# Side-chain replacements in a nanobody against a DUF6922 protein

The target is a DUF6922 domain-containing protein from Marinilabiliaceae.

Target sequence: MNTEAAKIRPNVSRRAFWDIDYNTIDWENNSQYLIIKVIERGKLQDLFELIKYYGKEKIKKELIGAQKLPQRTFDFARTYFAVNKEDFQCSISRL

Starting nanobody, numbered sequentially along the chain: QVQLQESGGGLVQAGGSLRLSCAASGRSISDFNVGWFRQAPGKEREFVAAITALGGSTKYVDSVKGRFTISRDNSKNTVYLEMNSLKPEDTAVYYCGANDYVVYDPDDPNDYDYWGQGTQVTVSS

Modelled complex:
Amino acid sequence: MNTEAAKIRPNVSRRAFWDIDYNTIDWENNSQYLIIKVIERGKLQDLFELIKYYGKEKIKKELIGAQKLPQRTFDFARTYFAVNKEDFQCSISRL
Amino acid sequence: QVQLQESGGGLVQAGGSLRLSCAASGRSISDFNVGWFRQAPGKEREFVAAITALGGSTKYVDSVKGRFTISRDNSKNTVYLEMNSLKPEDTAVYYCGANDYVVYDPDDPNDYDYWGQGTQVTVSS
């Protein structure tokens, strides 16, 4: 039924996903993990494809709501979304 | 692939101004983070300024803050370095570099994959 229709997946390169089976990625149920992977290891074109797929607002929410972020991802998100350090869950939770 | 070409260098008196251009061909400059570096004879390539592809965030080395401005004009496929209040110590060959990473170290030349040929800037007293 609904599982018979192919869902559109983002046109994201394999570059960020060297350590997992790319063809089995569940883009709907792992968005936070996948967004962080693309930011850390992907190219700008891959991020553009994620913005088309998730929307910029969902990417923002996933990043500020993360319990833990790599430092460069944290810095990128703060600058790109123009948010304060205090808006991030990882800052509030005292990492 | 992207090809980068710097232009706008030359001889200028101290206190003067120049605008450098980093023109891209083959691909859109909008896909790239761009940095300006400079190299004087016998010295290492030094970071000058960078601008991100996403959001247009900028970074400058302390010695040029307030004097240099990096900017991006995607419609002209070009990144600029406006250099004001030039000093003799600004004399160098200026290179533009580019990468297409989401996160990178803007002041590390090893994080840039594409380079122009350079343009000479000479500031006389």
């Amino acid at each position: 039924m609904n599982t018979e229709a192919a869902k559109i997946r983002p046109n994201v390169s394999r570059r960020a996903f060297w350590d997992i089976d790319y063809n089995t990625i569940d883009w709907e149920n792992n968005s936070q993990y996948l967004i962080i992977k693309v930011i850390e290891r992907g190219k700008l074109q891959d991020l553009f494809e994620l913005i088309k797929y998730y929307g910029k607002e969902k990417i923002k929410k996933e990043l500020i709501g993360a319990q833990k972020l790599p430092q460069r991802t944290f810095d990128f998100a703060r600058t790109y979304f123009a948010v304060n350090k205090e808006d991030f869950q990882c800052s509030i939770s005292r990492l | 692939q992207v090809q980068l070409q710097e232009s706008g260098g030359g001889l200028v008196q101290a206190g003067g101004s120049l605008r450098l251009s980093c023109a891209a061909s083959g691909r859109s400059i909008s896909d790239f983070n761009v940095g300006w570096f400079r190299q004087a004879p016998g010295k290492e390539r030094e970071f000058v300024a960078a601008i991100t592809a996403l959001g247009g965030s900028t970074k400058y080395v302390d010695s040029v803050k307030g004097r240099f401005t990096i900017s991006r004009d995607n419609s002209k496929n070009t990144v600029y370095l406006e250099m004001n209040s030039l000093k003799p110590e600004d004399t160098a060959v200026y290179y533009c570099g580019a990468n297409d990473y989401v996160v990178y170290d803007p002041d590390d030349p090893n994080d840039y994959d594409y380079w122009g040929q350079g343009t000479q800037v000479t500031v006389s007293s």

Every structure described here, and every gain, loss or lack of change in binding, is a computational estimate rather than a measurement.

## Step 1: S57->T

S57->T in CDR2 is predicted to be tolerated. Serine and threonine both only graze target T79, so the added methyl group appears to have little to do. Binder L54 loses its contact with target L44 at no evident cost. The starting design remains the parent, the best design so far and the basis for the next step.

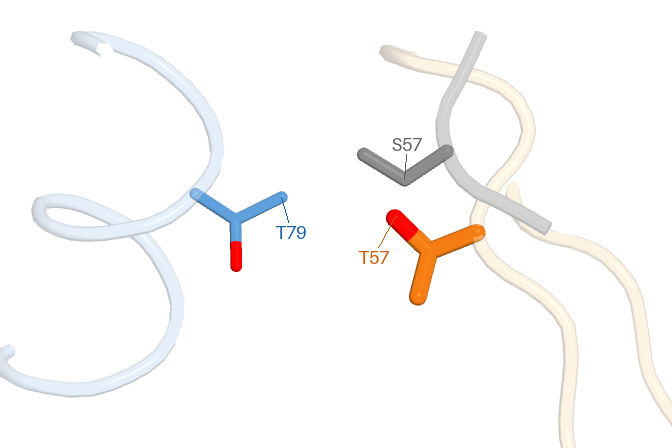
S57->T beside target T79, with the old side chain in gray, the new one in orange and target residues in blue. Dashes in these pictures mark polar contacts in a single prediction; the text counts only contacts that most of the models share.

## Step 2: D111->E

D111->E in CDR3 gives a better predicted binder and is carried forward. The aspartate has no stable contact with the target, whereas the longer glutamate just reaches target R72. The contact is light, but bringing a negative charge closer to this arginine plausibly helps.

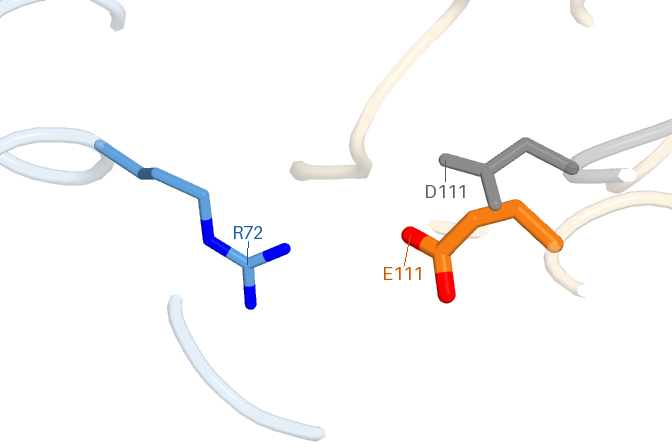
D111->E with target R72.

## Step 3: Y101->K/V103->P

The CDR3 pair Y101->K/V103->P is predicted to be damaging, and the parent stays. Tyrosine 101 lies against target R15, while lysine only brushes target L44. Proline 103 keeps target I39 and R72, with a backbone hydrogen bond to the latter, but gives up target E40 and F76. Binder V102 also loses its backbone hydrogen bond to target G42. Either replacement could be responsible.

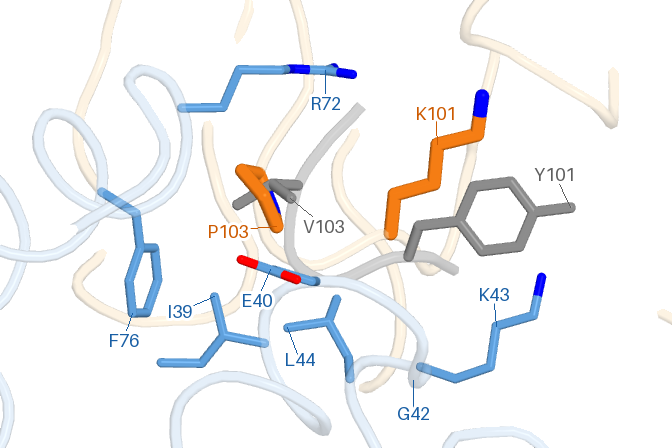
Y101->K/V103->P with target I39, E40, G42, K43, L44, R72 and F76.

## Step 4: V102->F/Y104->E

With V102->F/Y104->E in CDR3, the nanobody is a much poorer predicted binder, and the pair is dropped. In the parent, V102 sits among target I39, K43, L44, L47 and F76, while Y104 only skims target R72. The variant cannot be placed reliably on the target. Phenylalanine may overfill the largely hydrophobic pocket, although the glutamate could also contribute.

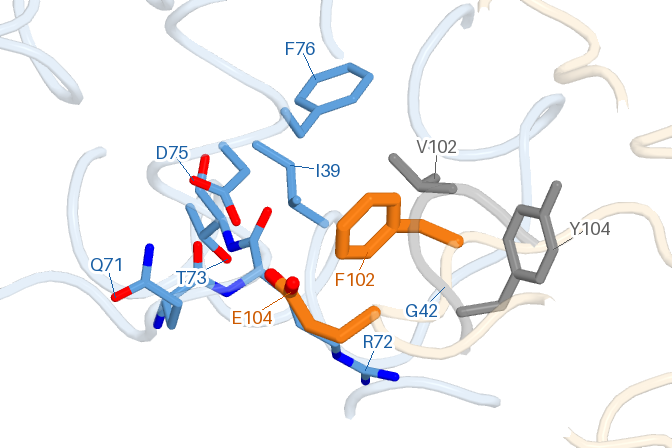
V102->F/Y104->E laid onto the parent's pose, near target I39, G42, R72 and F76.

## Step 5: N33->V/V102->F

N33->V/V102->F is predicted to be severely damaging and is not kept. N33, in CDR1, makes only marginal contact with target L44 in the parent, and again no dependable binding arrangement emerges for the variant. Phenylalanine 102 is shared with step 4, which makes it the likelier cause, though neither step tests it alone.

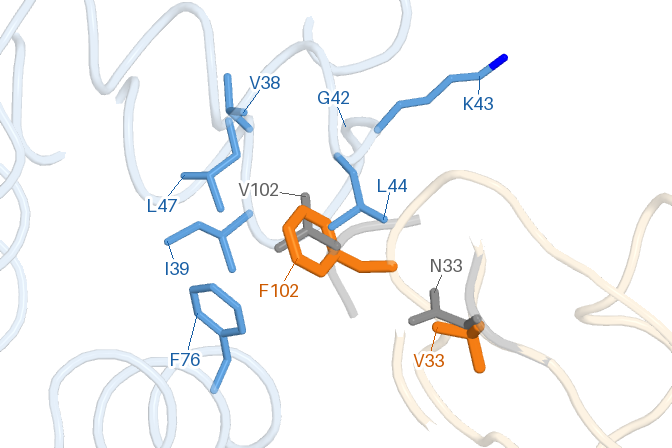
N33->V/V102->F laid onto the parent's pose, near target I39, K43, L44, L47 and F76.

## Step 6: G55->L

G55->L in CDR2 is predicted to be advantageous, and the variant becomes the parent. Glycine makes no lasting contact, but leucine rests against T79 and Y80 on a target helix. It probably extends the hydrophobic patch that neighboring binder L54 already covers. Binder D105 also regains a salt bridge with target R72 that was present in the starting design.

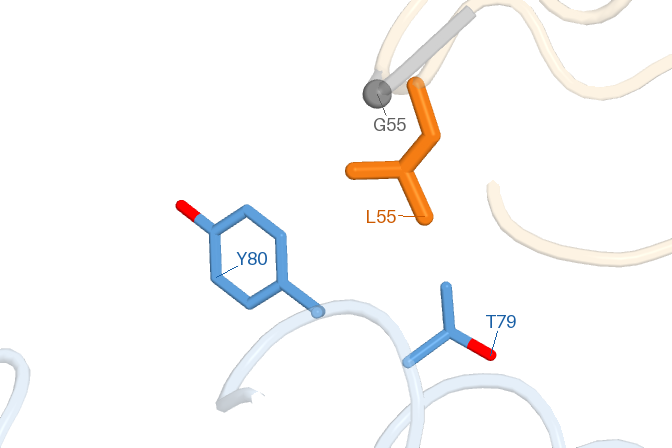
G55->L with target T79 and Y80.

## Step 7: V103->E

V103->E in CDR3 yields a far poorer predicted binder and is discarded. Glutamate still meets target I39, R72 and F76 but loses target E40, and a salt bridge between binder E111 and target R72 disappears. Despite the nearby arginine, a carboxylate seems ill suited to a site bordered by nonpolar side chains and an acidic one.

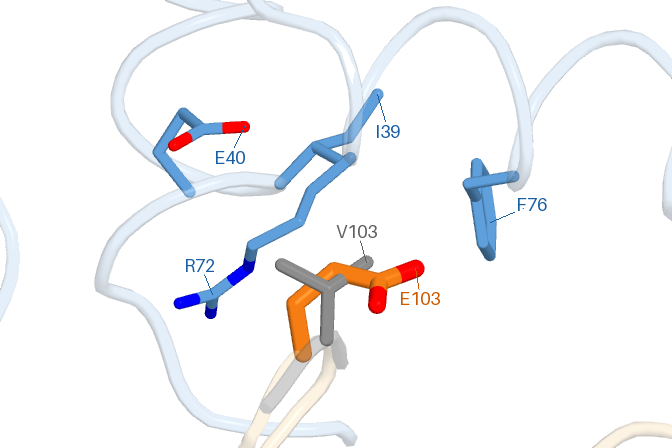
V103->E with target I39, E40, R72 and F76.

## Step 8: D100->Y

The CDR3 replacement D100->Y is predicted to be highly damaging, so aspartate stays. Tyrosine preserves both the contact with target K43 and the backbone hydrogen bond to target L44. Binder Y101 gains a hydrogen bond to target R15, while V102 loses touch with K43. These modest shifts hardly explain so large a drop. Added bulk or the loss of negative charge near K43 and R15 may matter.

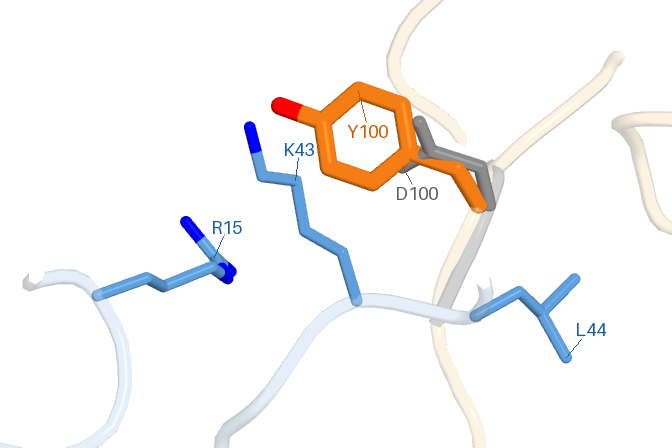
D100->Y with target R15, K43 and L44.

## Step 9: A53->L

A53->L in CDR2 makes a much poorer predicted binder and is not adopted. Alanine lightly touches target L44, and leucine presses against it more fully. The contacts alone do not account for the result, but a larger side chain may crowd the loop or the interface.

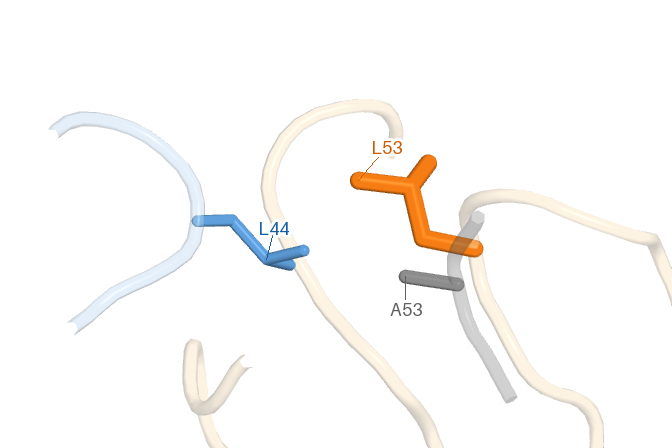
A53->L with target L44.

## Step 10: D31->E/Y101->R

Together, D31->E/Y101->R are predicted to be tolerated, leaving the parent unchanged. In CDR1, either acid at position 31 only grazes target L44. Arginine 101 trades the tyrosine's close contact with target R15 for glancing ones with R15, G42 and L44. Binder D100 gains a salt bridge to R15, while V102 loses its contact with target K43 and its hydrogen bond to G42. Gains and losses may roughly cancel.

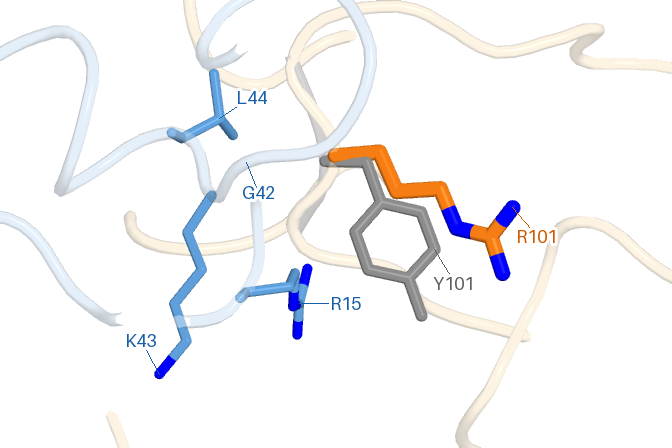
Y101->R with target R15, G42, K43 and L44.

## Step 11: V103->A

V103->A is predicted to be damaging, and valine is retained. Alanine stays against target I39 and R72 and forms backbone hydrogen bonds to both, but no longer reaches target E40 or F76. The salt bridge from binder D105 to R72 is also lost. As with proline in step 3, new hydrogen bonding does not appear to make up for reduced side-chain coverage.

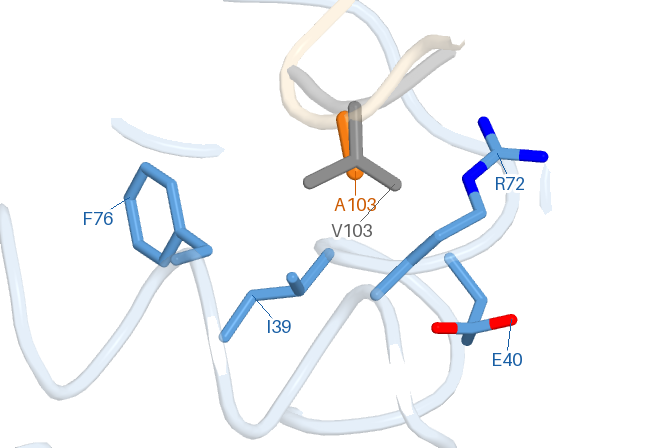
V103->A with target I39, E40, R72 and F76.

## Step 12: L54->S/E111->M

The L54->S/E111->M variant is a far poorer predicted binder and is set aside. Leucine 54 spans target L44, F48, F76 and Y80, whereas serine merely brushes the last two, and binder L55 also loses Y80. Methionine 111 gives up the glutamate's salt bridge with target R72. Hydrophobic burial and charge pairing are lost together, so their shares cannot be separated.

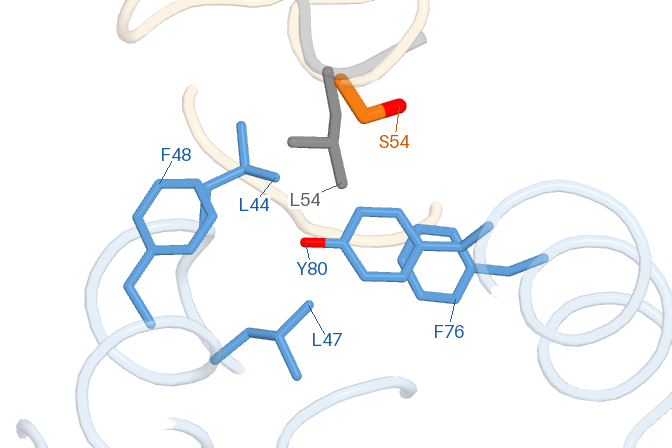
L54->S with target L44, L47, F48, F76 and Y80.

## Step 13: A53->M

For A53->M the prediction is a poorer binder, and the parent stands. Methionine reaches target L44 and F48, but binder L55 loses its contact with target Y80. The penalty is milder than with leucine, perhaps because an unbranched chain adapts more easily. Both results suggest limited room at position 53.

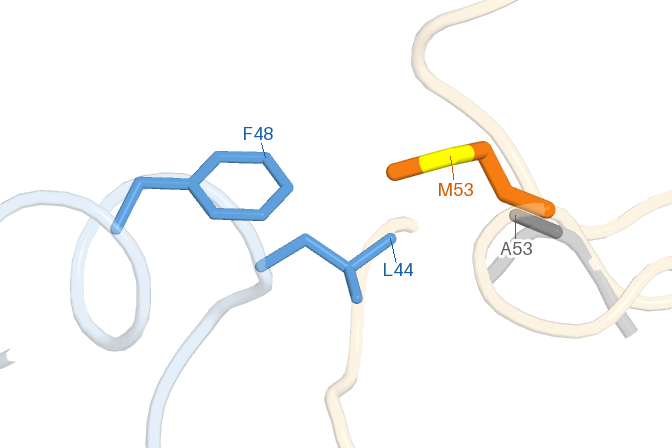
A53->M with target L44 and F48.

## Step 14: V102->E

On its own, V102->E is predicted to be severely damaging and goes no further. The variant has no reliable placement on the target. Glutamate would put a charge among target I39, L44, L47 and F76, and the cost of removing it from water probably outweighs any attraction to target K43.

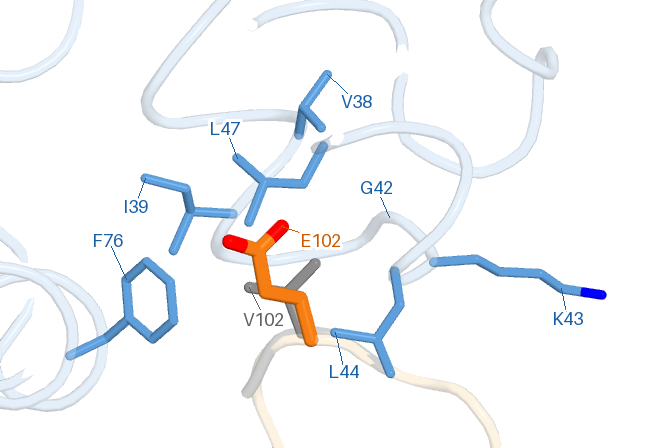
V102->E laid onto the parent's pose, near target I39, K43, L44, L47 and F76.

## Step 15: V102->W/E111->S

V102->W/E111->S produces a much poorer predicted binder and is not carried forward. The binding arrangement is again too uncertain to assign contacts. Tryptophan is probably too large for the valine's pocket, and serine lacks the charge that pairs binder E111 with target R72. Both may contribute.

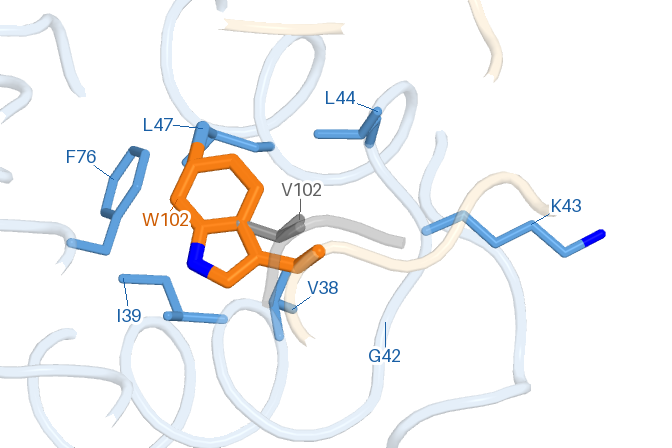
V102->W with target V38, I39, G42, K43, L44, L47 and F76.

## Step 16: S57->T/Y104->F

S57->T/Y104->F is predicted to be advantageous, and both replacements enter the parent. Position 57 has no stable target contact before or after, and either ring at 104 only skims target R72. Elsewhere, binder L55 gains target F76, and Y101 forms a hydrogen bond to target R15, suggesting an indirect effect on the loops. The neutral result of step 1 points toward Y104->F, but it came from a different parent and does not settle the credit.

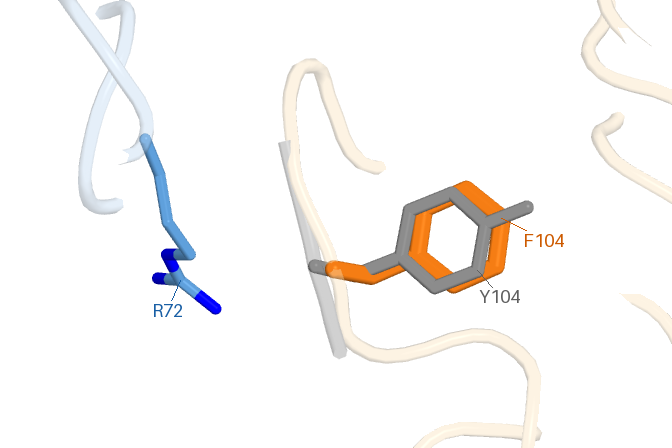
Y104->F with target R72.

## Step 17: L55->V/V102->L

The combination L55->V/V102->L is a far poorer predicted binder, so the parent is kept. Valine 55 holds target T79 and Y80 but falls short of F76. Leucine 102 keeps the pocket contacts and adds target V38, while binder Y101 loses its hydrogen bond to target R15. Reduced reach at 55, crowding at 102 or both could explain the drop.

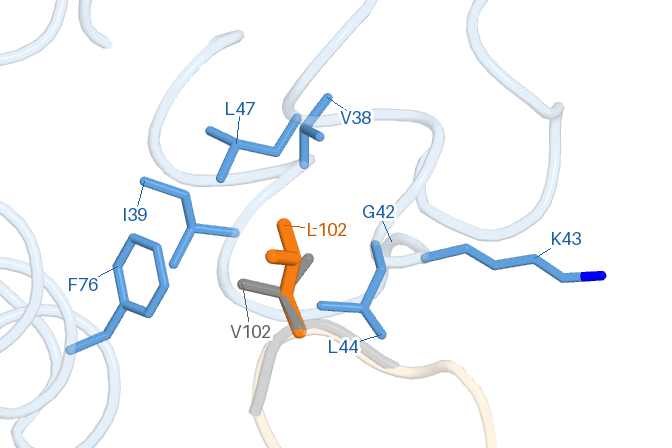
V102->L with target V38, I39, G42, K43, L44, L47 and F76.

## Step 18: A53->V/D100->N

A53->V/D100->N is predicted to be damaging and is not retained. Valine 53 makes fuller contact with target L44 than alanine does. Asparagine 100 keeps the contact with target K43 and the backbone hydrogen bond to L44, but carries no charge. The result fits the earlier losses from enlarging 53 and replacing the acid at 100, without distinguishing between them.

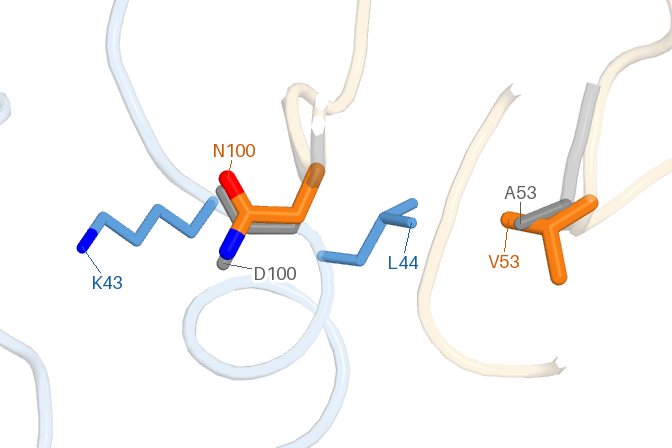
A53->V/D100->N with target K43 and L44.

## Step 19: F104->L/E111->S

F104->L/E111->S leaves a much poorer predicted binder, and the parent is unchanged. Leucine 104 grazes target R72 much as phenylalanine does, serine 111 loses the glutamate's light contact with it, and binder L55 loses target F76. These changes are small for such a drop. The ring may support the shape of CDR3, and the acid may attract R72 without close contact.

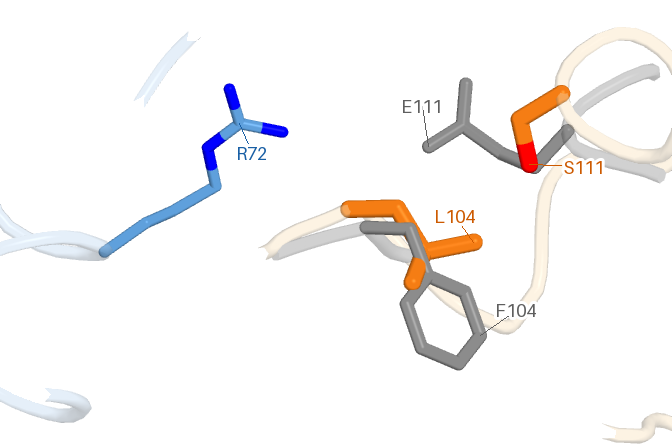
F104->L/E111->S with target R72.

## Final design

The best design is the one from step 16, carrying G55->L/S57->T/Y104->F/D111->E. It is a far better predicted binder than the starting nanobody, and its interface is modelled with confidence.

Final sequence: QVQLQESGGGLVQAGGSLRLSCAASGRSISDFNVGWFRQAPGKEREFVAAITALLGTTKYVDSVKGRFTISRDNSKNTVYLEMNSLKPEDTAVYYCGANDYVVFDPDDPNEYDYWGQGTQVTVSS

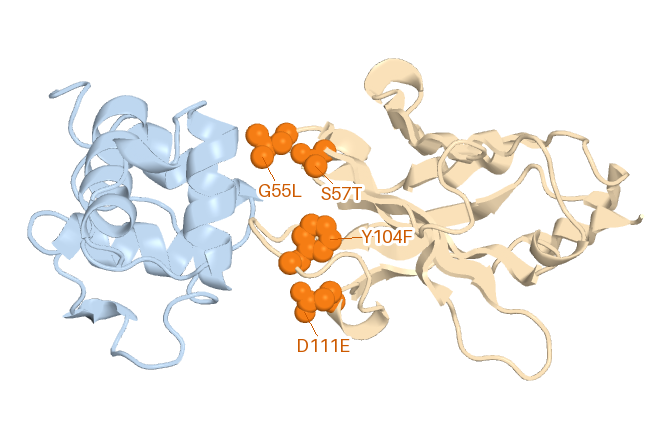
The final complex, with the target in pale blue, the binder in pale orange and side chains that differ from the start as orange spheres.

## What the predictions favor

The predictions favor aliphatic side chains of closely matched size on the target's hydrophobic helical surface. Binder V102 fills the pocket formed by target I39, K43, L44, L47 and F76, with a backbone hydrogen bond to G42, and binder V103 covers target I39, E40, R72 and F76. In CDR2, L54 and L55 together cover target L44, F48, F76, T79 and Y80.

Around this core, the predictions favor acids facing the target's basic residues: binder D100 beside target K43, and binder D105 and E111 near target R72. Binder Y101 engages target R15, although a variant with arginine there is tolerated. The best design has an aromatic ring at binder 104, while positions 31 and 57 appear permissive.

The changes to avoid in the binder are glutamate at 102 or 103, alanine at 103, and enlargement of A53 or replacement of D100. Larger residues at 102, smaller ones at 54 or 55, and loss of the acid at 111 also look unfavorable, though each is tested only alongside another replacement. Extra contact alone does not ensure a better predicted binder: the clearest gain from added bulk comes at position 55, where a glycine had left target surface uncovered.